# Substitutions in a minibinder against an Arthrobacter Hpt domain

The target was an Hpt domain-containing protein from Arthrobacter.

Target sequence: MQQPILDRAAFSRLVTNLGSFERAASAVSDFTFRLDERILLIEHTVDGSDDHAWRSAVQGLRTAAATAGAGRIAATAAMLLEPGARDAHTARGLIDQLRSDGRVFTLAHSALREELAFASELTSRRRP

Starting minibinder sequence: MDEDLDILIIDPDSDEDLEEAFRAFVRFVIRYTFYGETFSENEKKNIQKIFKKLLSGDVSPELKSRAKRFQKLVLDVLA

Backbone model:
């Protein structure tokens, strides 16, 4: 069984820390908006000579994903930091998994936002 | 509290409130994404039928737009 794509406990903590559901949802939307850029940076640095740049890019994704509640993405980023994972074949497989999980996480976040919108509409639209 | 709704409870041949059908489907996706389950082939077919009705139905332009964006994300995952 893999880590969950969206960690509800992490999202709940984000709501508490930011003070509102809307602020937490916006922070997660920022994460999903920049996800492709982060993955591209990891791809660009994997073949380069600068190990520090590559490790920094992967750690940046891991930290951002953990904060956003993207537990599976964070776990995959952690695997990229293991010795030997920078091997081009191994890294390509994990990067492909990041992209696939990114699509699933984006769907999960969109579903959560739709649920919030519907709940807000019901509360505001009480029967006259 | 998560309901026990799944895609098979949403009858794609029903002419009931399409907005409620969309919400029920959203809750099903939350179950899938939170618990890591995969869609069965029957569930995939019912999802496509529901979106077909939503996008061709007489619903508000706002709901149609939201459903269209949501459908794209679902199809990207299912591909």
């Amino acid at each position: 069984m893999q880590q969950p794509i969206l960690d509800r406990a992490a999202f709940s903590r984000l709501v508490t820390n930011l003070g509102s559901f809307e602020r937490a949802a916006s922070a997660v939307s920022d994460f999903t908006f920049r996800l492709d850029e982060r993955i591209l940076l990891i791809e660009h640095t994997v073949d380069g000579s600068d190990d520090h740049a590559w490790r920094s890019a992967v750690q940046g994704l891991r930290t951002a994903a953990a904060t956003a509640g993207a537990g599976r993405i964070a776990a995959t980023a952690a695997m990229l930091l293991e010795p030997g994972a920078r091997d081009a074949h191994t890294a390509r497989g994990l990067i492909d998994q990041l992209r696939s999980d990114g699509r699933v996480f984006t769907l999960a976040h969109s579903a959560l936002r739709e649920e919030l919108a519907f709940a807000s509409e019901l509360t505001s639209r009480r029967r006259p | 509290m998560d309901e026990d709704l799944d895609i098979l409870i949403i009858d794609p041949d029903s002419d009931e409130d399409l907005e409620e059908a969309f919400r029920a489907f959203v809750r099903f996706v939350i179950r899938y994404t939170f618990y890591g389950e995969t869609f069965s082939e029957n569930e995939k077919k019912n999802i496509q039928k529901i979106f077909k009705k939503l996008l061709s139905g007489d619903v508000s332009p706002e709901l149609k737009s939201r459903a269209k964006r949501f459908q794209k994300l679902v199809l990207d995952v299912l591909a």

Every structure described here, and every gain, loss or tie in binding, was computed rather than measured.

## Step 1. E19Q+F22G+V26T+R27L

E19Q+F22G+V26T+R27L, compared with the starting design as template, produced far looser predicted binding. The variant could not be placed reliably on the target. In the template's first helix, Phe22 and Val26 had rested against target Glu114, Val26 also against target Ala111, and Arg27 had formed a salt bridge with target Glu115. Losing a ring and making the valine polar may have undermined this face.

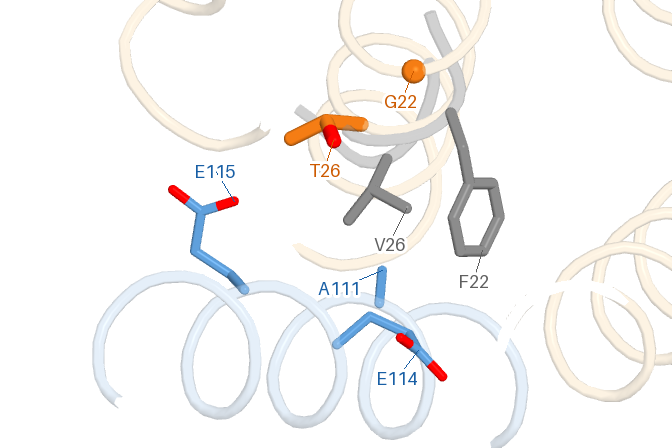
V26T and F22G laid onto the template's pose near target Ala111, Glu114 and Glu115, with old side chains gray, new ones orange and target residues blue. Throughout, dashed lines are the polar contacts of just the one model drawn; the text counts only contacts that most of the models share.

## Step 2. E20F+T33M+R66H

For the E20F+T33M+R66H variant, the predicted strength of binding shrank sharply, and no dependable pose emerged. Binder Arg66, in the third helix, had formed salt bridges with target Glu114 and Glu121, which a shorter, mostly neutral histidine would struggle to keep. Methionine may also have crowded the place where binder Thr33 met target Val104 and Ala108.

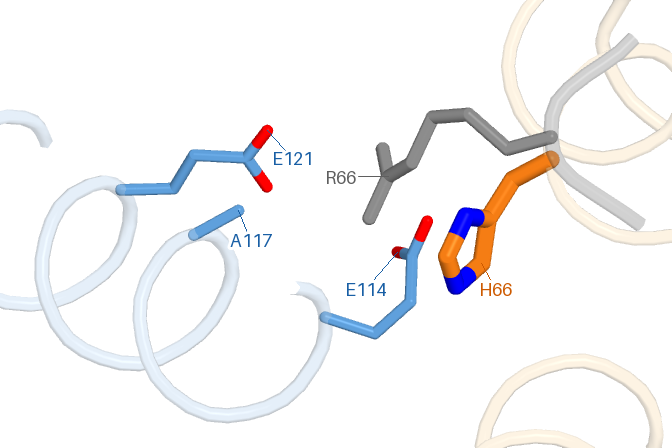
R66H laid onto the template's pose beside target Glu114, Ala117 and Glu121.

## Step 3. I7L+R27L+V29I

Carrying I7L+R27L+V29I, the binder was predicted to hold about as well as the template, which was retained. Binder Leu27 lay against target Glu115 in place of the salt bridge, suggesting that this charge pair was dispensable. Binder Ile29 kept valine's contacts with target Leu107 and Ala111, and the binder's loop position 7 still had no steady partner.

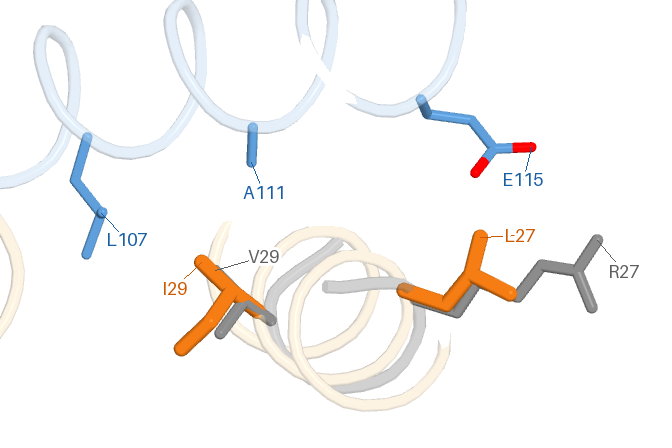
V29I and R27L with target Leu107, Ala111 and Glu115.

## Step 4. E19N+V26T+R27K+V74A

E19N+V26T+R27K+V74A gave much looser computed binding than the template, leaving the pose uncertain. Binder Val26 again became polar beside target Ala111, while alanine shortened binder Val74, which had touched target Leu107. Poorer nonpolar contact on both helices was a plausible cause, though no substitution was tested alone.

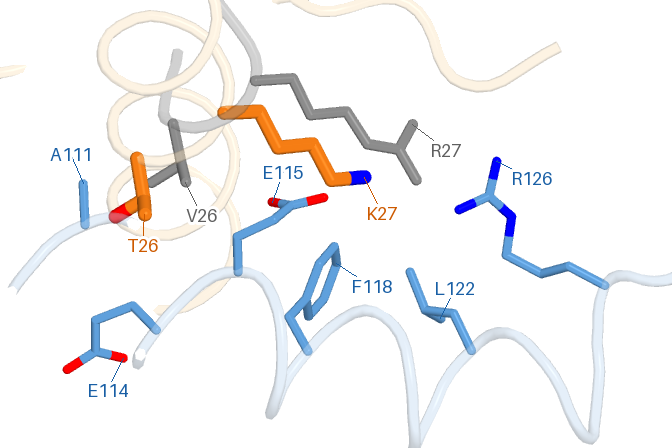
V26T and R27K near target Ala111, Glu114, Glu115 and Phe118.

## Step 5. D17E+R27L+D76V

For D17E+R27L+D76V, predicted binding strength fell, and the complex could not be modelled with confidence. Binder Asp17 had no steady partner, binder Asp76 had only grazed target Arg103, and R27L had been tolerated in step 3. The contacts offered no clear explanation.

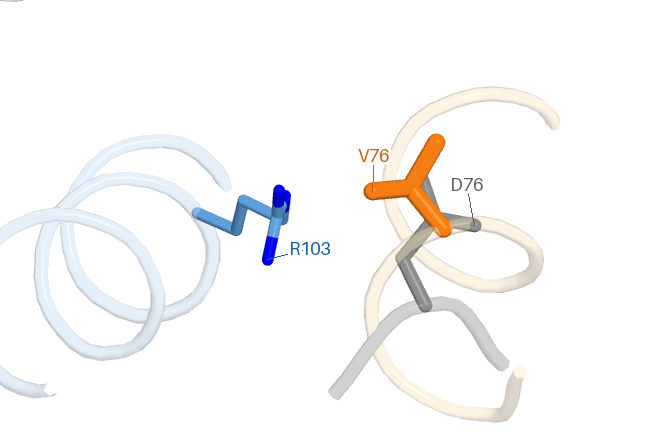
D76V beside target Arg103.

## Step 6. E20D+F22Y+V77I

With E20D+F22Y+V77I, the design was probably a far weaker binder than the template, and no reliable pose was found. Binder Phe22 had leaned on target Glu114, and binder Val77 had sat among target Arg103, Val104 and Leu107. An extra hydroxyl or methylene may have been too much for these sites.

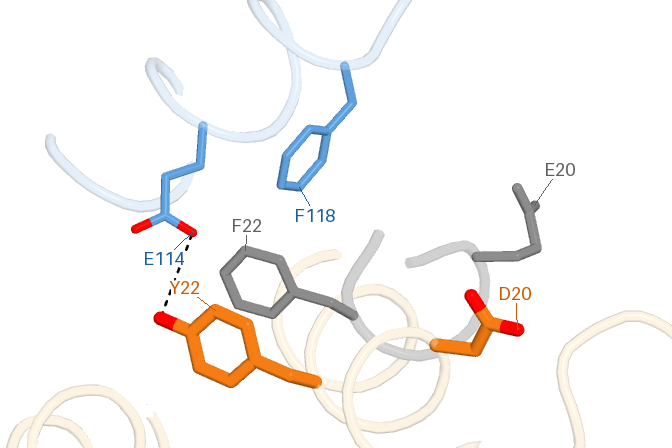
F22Y and E20D with target Glu114 and Phe118.

## Step 7. V26N+L73I+D76K

V26N+L73I+D76K produced far looser predicted binding than the template, with no settled placement. Asparagine put an amide where binder Val26 had covered target Ala111. Isoleucine reshaped binder Leu73, which had met target Thr106 and Leu107, and binder Lys76 introduced a like charge near target Arg103. Any of these could have contributed.

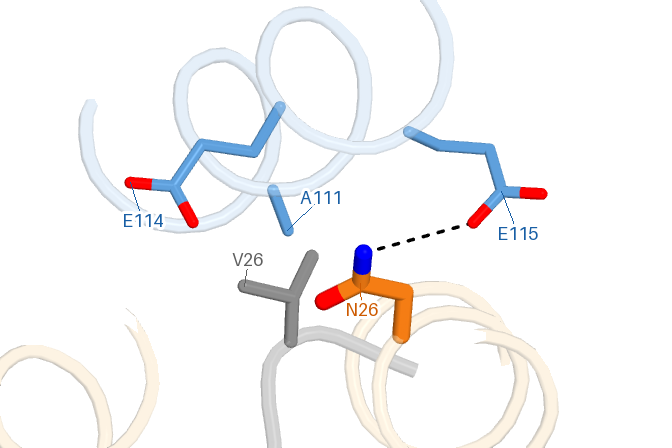
V26N near target Ala111, Glu114 and Glu115.

## Step 8. E19R+T33A+F34T

For the E19R+T33A+F34T variant, the predicted strength of binding grew greatly, and it became the template. Binder Glu19 had faced the like charge of target Glu121; Arg19 formed a salt bridge with it, despite lying close to target Arg125.

At the end of the first helix, binder Thr33 had met target Val104 and Ala108, and binder Phe34 had met target Leu6 and Arg8. Their replacements were smaller. Binder Thr34 only brushed the target, but binder Ala33 formed backbone-to-backbone hydrogen bonds with the target's loop residues Ile5 and Leu6. Less bulk probably let the main chains approach, although the credit could not be divided between this and the charge reversal.

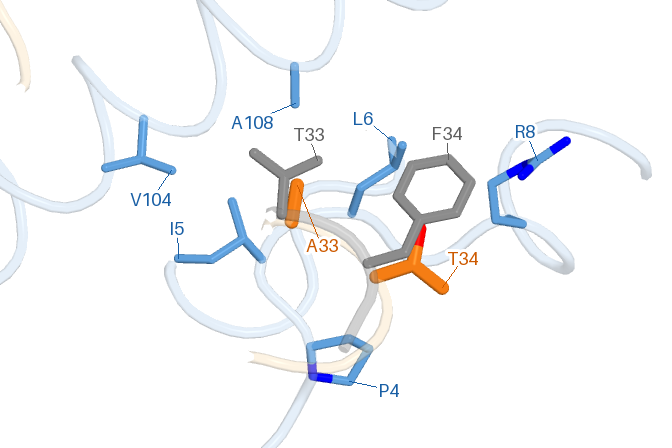
T33A and F34T with target Pro4, Ile5, Leu6, Arg8, Val104 and Ala108.

## Step 9. I30G+L73K+D76V+A79N

Carrying I30G+L73K+D76V+A79N, the design was probably a stronger binder than the template, and replaced it. Binder Lys73 kept leucine's contacts with target Thr106 and Leu107 and also reached Ser110, as a long aliphatic stem can. Binder Val76 lay against target Arg103 where aspartate had made a backbone hydrogen bond; binder position 79 stayed free.

Binder Gly30 gave up most of isoleucine's contact with target Ala111, Leu112 and Glu115, and binder Arg23 and Arg27 lost their salt bridges to that glutamate. However, binder Ala33 reached target Leu107, and binder Thr34 gained a backbone hydrogen bond with target Ile5, suggesting that the helix had resettled. D76V had also appeared in the unfavorable step 5, so its context apparently mattered.

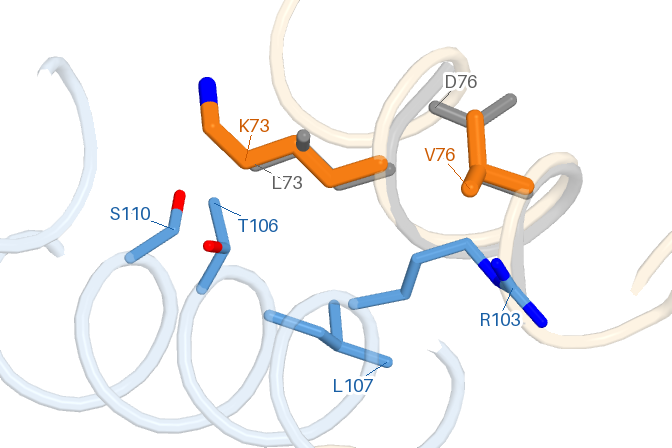
L73K and D76V with target Arg103, Thr106, Leu107 and Ser110.

## Step 10. G36Y+F70V+V76D

G36Y+F70V+V76D, compared with the new template, produced much looser predicted binding. Binder Phe70 had covered target Leu107, Ser110 and Ala111, whereas valine barely reached the surface, and binder Asp76 only skimmed target Arg103. In the binder's loop, Tyr36 met target Leu107, while binder Thr34 lost both its backbone hydrogen bonds, to target Ile5 and Leu6. The added ring may have displaced the helix end.

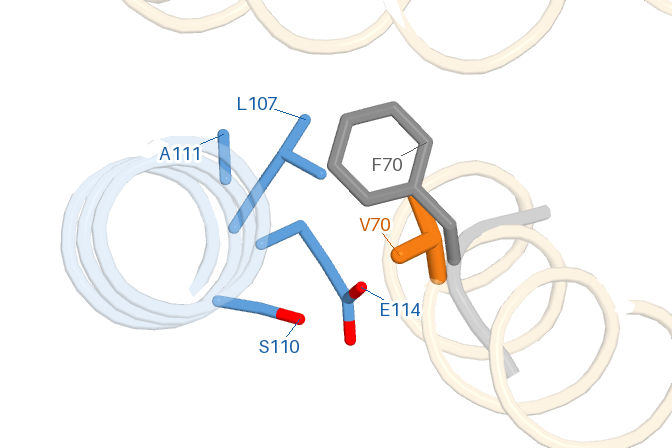
F70V with target Leu107, Ser110, Ala111 and Glu114.

## Step 11. R19K+Q71A+K73D+V76A

For R19K+Q71A+K73D+V76A, computed binding strength dropped steeply. Binder Lys19 kept the salt bridge with target Glu121 but lost arginine's contact with target Phe118. Binder Asp73 hydrogen-bonded to target Ser110 but left Thr106, and binder Ala76 traded packing on target Arg103 for a backbone hydrogen bond. Binder position 71 had no steady partner. The polar bonds apparently did not repay the lost packing.

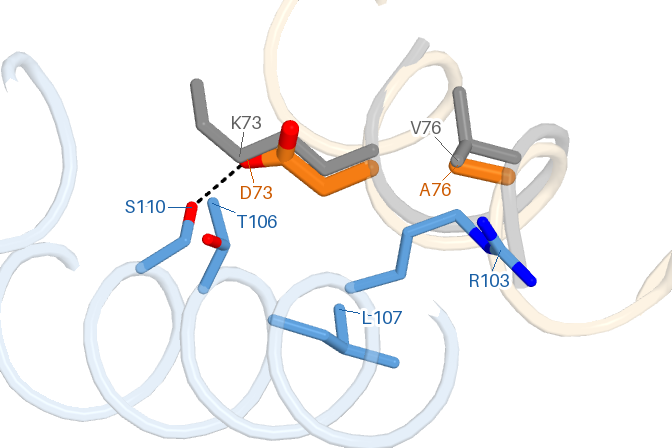
K73D and V76A with target Arg103, Thr106, Leu107 and Ser110.

## Step 12. F22R+V29R+T34L+F70Q

Bearing F22R+V29R+T34L+F70Q, the design was probably a much weaker binder than the template, and its pose was unresolved. Binder Val29 and Phe70 had both covered target Leu107, and binder Phe22 had met target Glu114 and Phe118. Charged or polar replacements would suit these largely nonpolar contacts poorly, and binder Leu34 added bulk beside the target's loop.

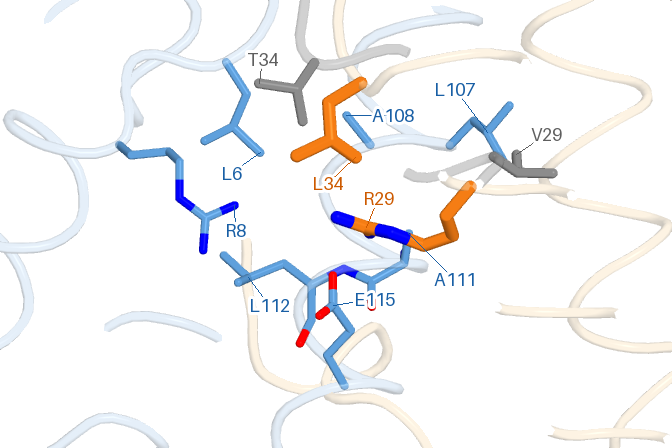
T34L and V29R laid onto the template's pose near target Leu6, Arg8, Leu107 and Ala111.

## Step 13. R23I+R27H+A33P+T34Y

R23I+R27H+A33P+T34Y gave far looser predicted binding than the template. New contacts did form: binder Ile23 reached target Glu114, binder His27 hydrogen-bonded to target Glu115, and binder Tyr34 to target Arg8. Yet the backbone bonds to target Ile5 and Leu6 vanished, and binder Pro33 touched target Val104 instead of Leu107 and Ala108. Proline, which lacks an amide hydrogen, and the bulky tyrosine may have disrupted the helix end. Contacts from binder Arg19 and Phe22 to target Phe118 were also lost.

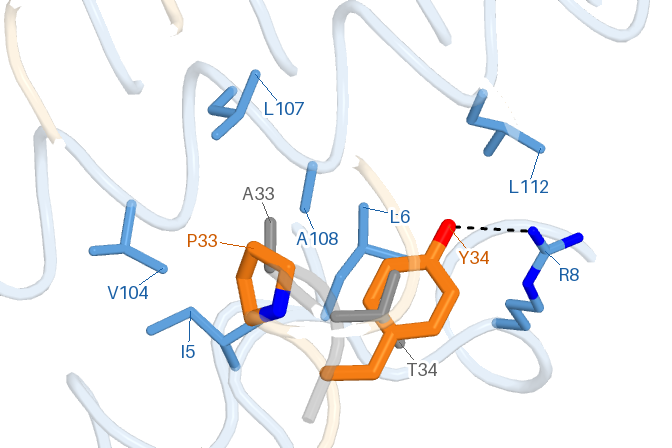
T34Y and A33P with target Ile5, Leu6, Arg8, Val104, Leu107 and Ala108.

## Step 14. F25L+R27L+Y35H

For the F25L+R27L+Y35H variant, predicted binding strength grew, making it the template. Binder Arg27 had by now only grazed target Glu115; leucine settled against it, and binder Val26 regained contact there. Binder His35 kept tyrosine's backbone hydrogen bond to target Arg72, and binder position 25 had no steady partner. Closer packing may have helped, but R27L had accompanied neutral and unfavorable results earlier and could not be credited alone.

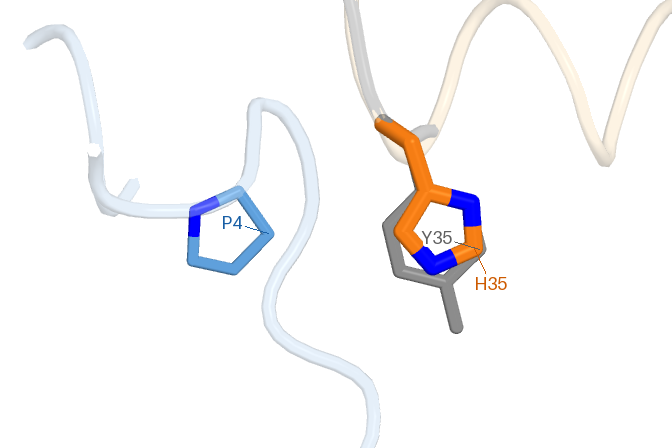
Y35H beside target Pro4.

## Step 15. E16H+V29K+E62A+K73Y

Carrying E16H+V29K+E62A+K73Y, the design was probably a far weaker binder than the template, with no trustworthy pose. Removing binder Glu62 should have eased repulsion from target Glu121. However, binder position 29 again placed a charge where valine had met target Leu107, and a rigid ring replaced binder Lys73 along target Thr106, Leu107 and Ser110. Either could have outweighed that relief.

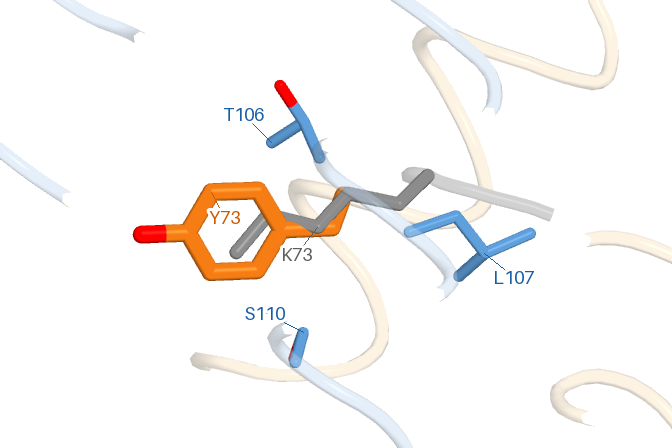
K73Y with target Thr106, Leu107 and Ser110.

## Step 16. N46A+R69N+V74T

N46A+R69N+V74T produced predicted binding roughly equivalent to the template's, and was not carried forward. Binder position 46, in the second helix, made no steady contact, and binder Asn69 merely brushed target Ser110. Binder Thr74 touched target Leu107 more lightly than valine had, and binder Val26 lost target Glu115, suggesting some tolerance at both contacts.

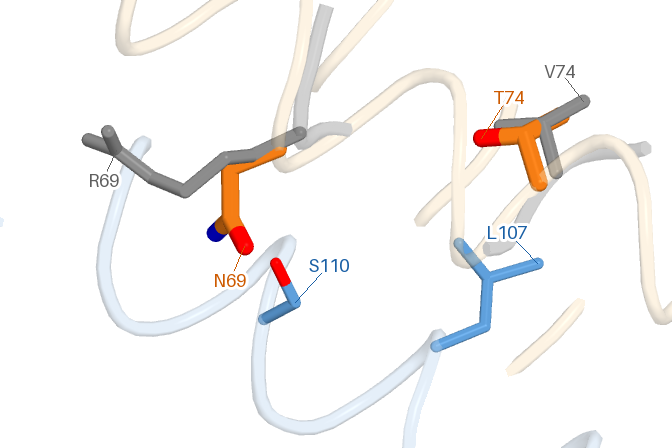
V74T and R69N with target Leu107 and Ser110.

## The resulting design and the target's preferences

The best design came from step 14 and combined the substitutions of steps 8, 9 and 14. It was predicted to bind far better than the starting design, with a confidently modelled interface.

Final minibinder sequence: MDEDLDILIIDPDSDEDLREAFRALVLFVGRYATHGETFSENEKKNIQKIFKKLLSGDVSPELKSRAKRFQKKVLVVLN

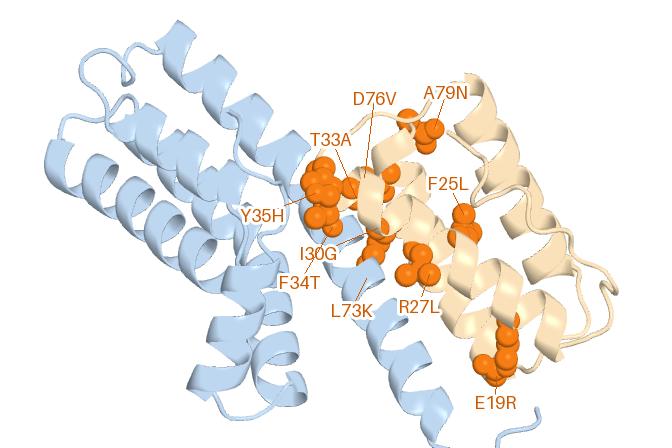
The whole final complex, with the target pale blue, the binder pale orange and side chains that differ from the start as orange spheres.

Because substitutions always came in groups, preferences at single positions remained inferences. The predictions favored nonpolar cover for target Leu107 and Ala111: valine at binder positions 26 and 77, valine or isoleucine at 29, and phenylalanine at 70. Valine or threonine served at binder position 74, with lysine at 73 and valine at 76 extending the contact toward target Ser110 and Arg103.

Along the same target helix, they favored binder Phe22 against target Phe118, and arginines at binder positions 19 and 66 to pair with target Glu121 and, for the latter, Glu114. Target Glu115 needed no salt bridge, and binder Leu27 sufficed there. Near the target's Ile5 and Leu6, small residues such as binder Ala33 and Thr34 accompanied backbone pairing, and binder Gly30 and Gly36 were retained nearby.

The predictions disfavored bulk or proline at that helix end, polar residues at binder position 26, charge at 29, loss of the phenylalanines at 22 and 70, and new side-chain hydrogen bonds gained at the expense of packing or backbone pairing.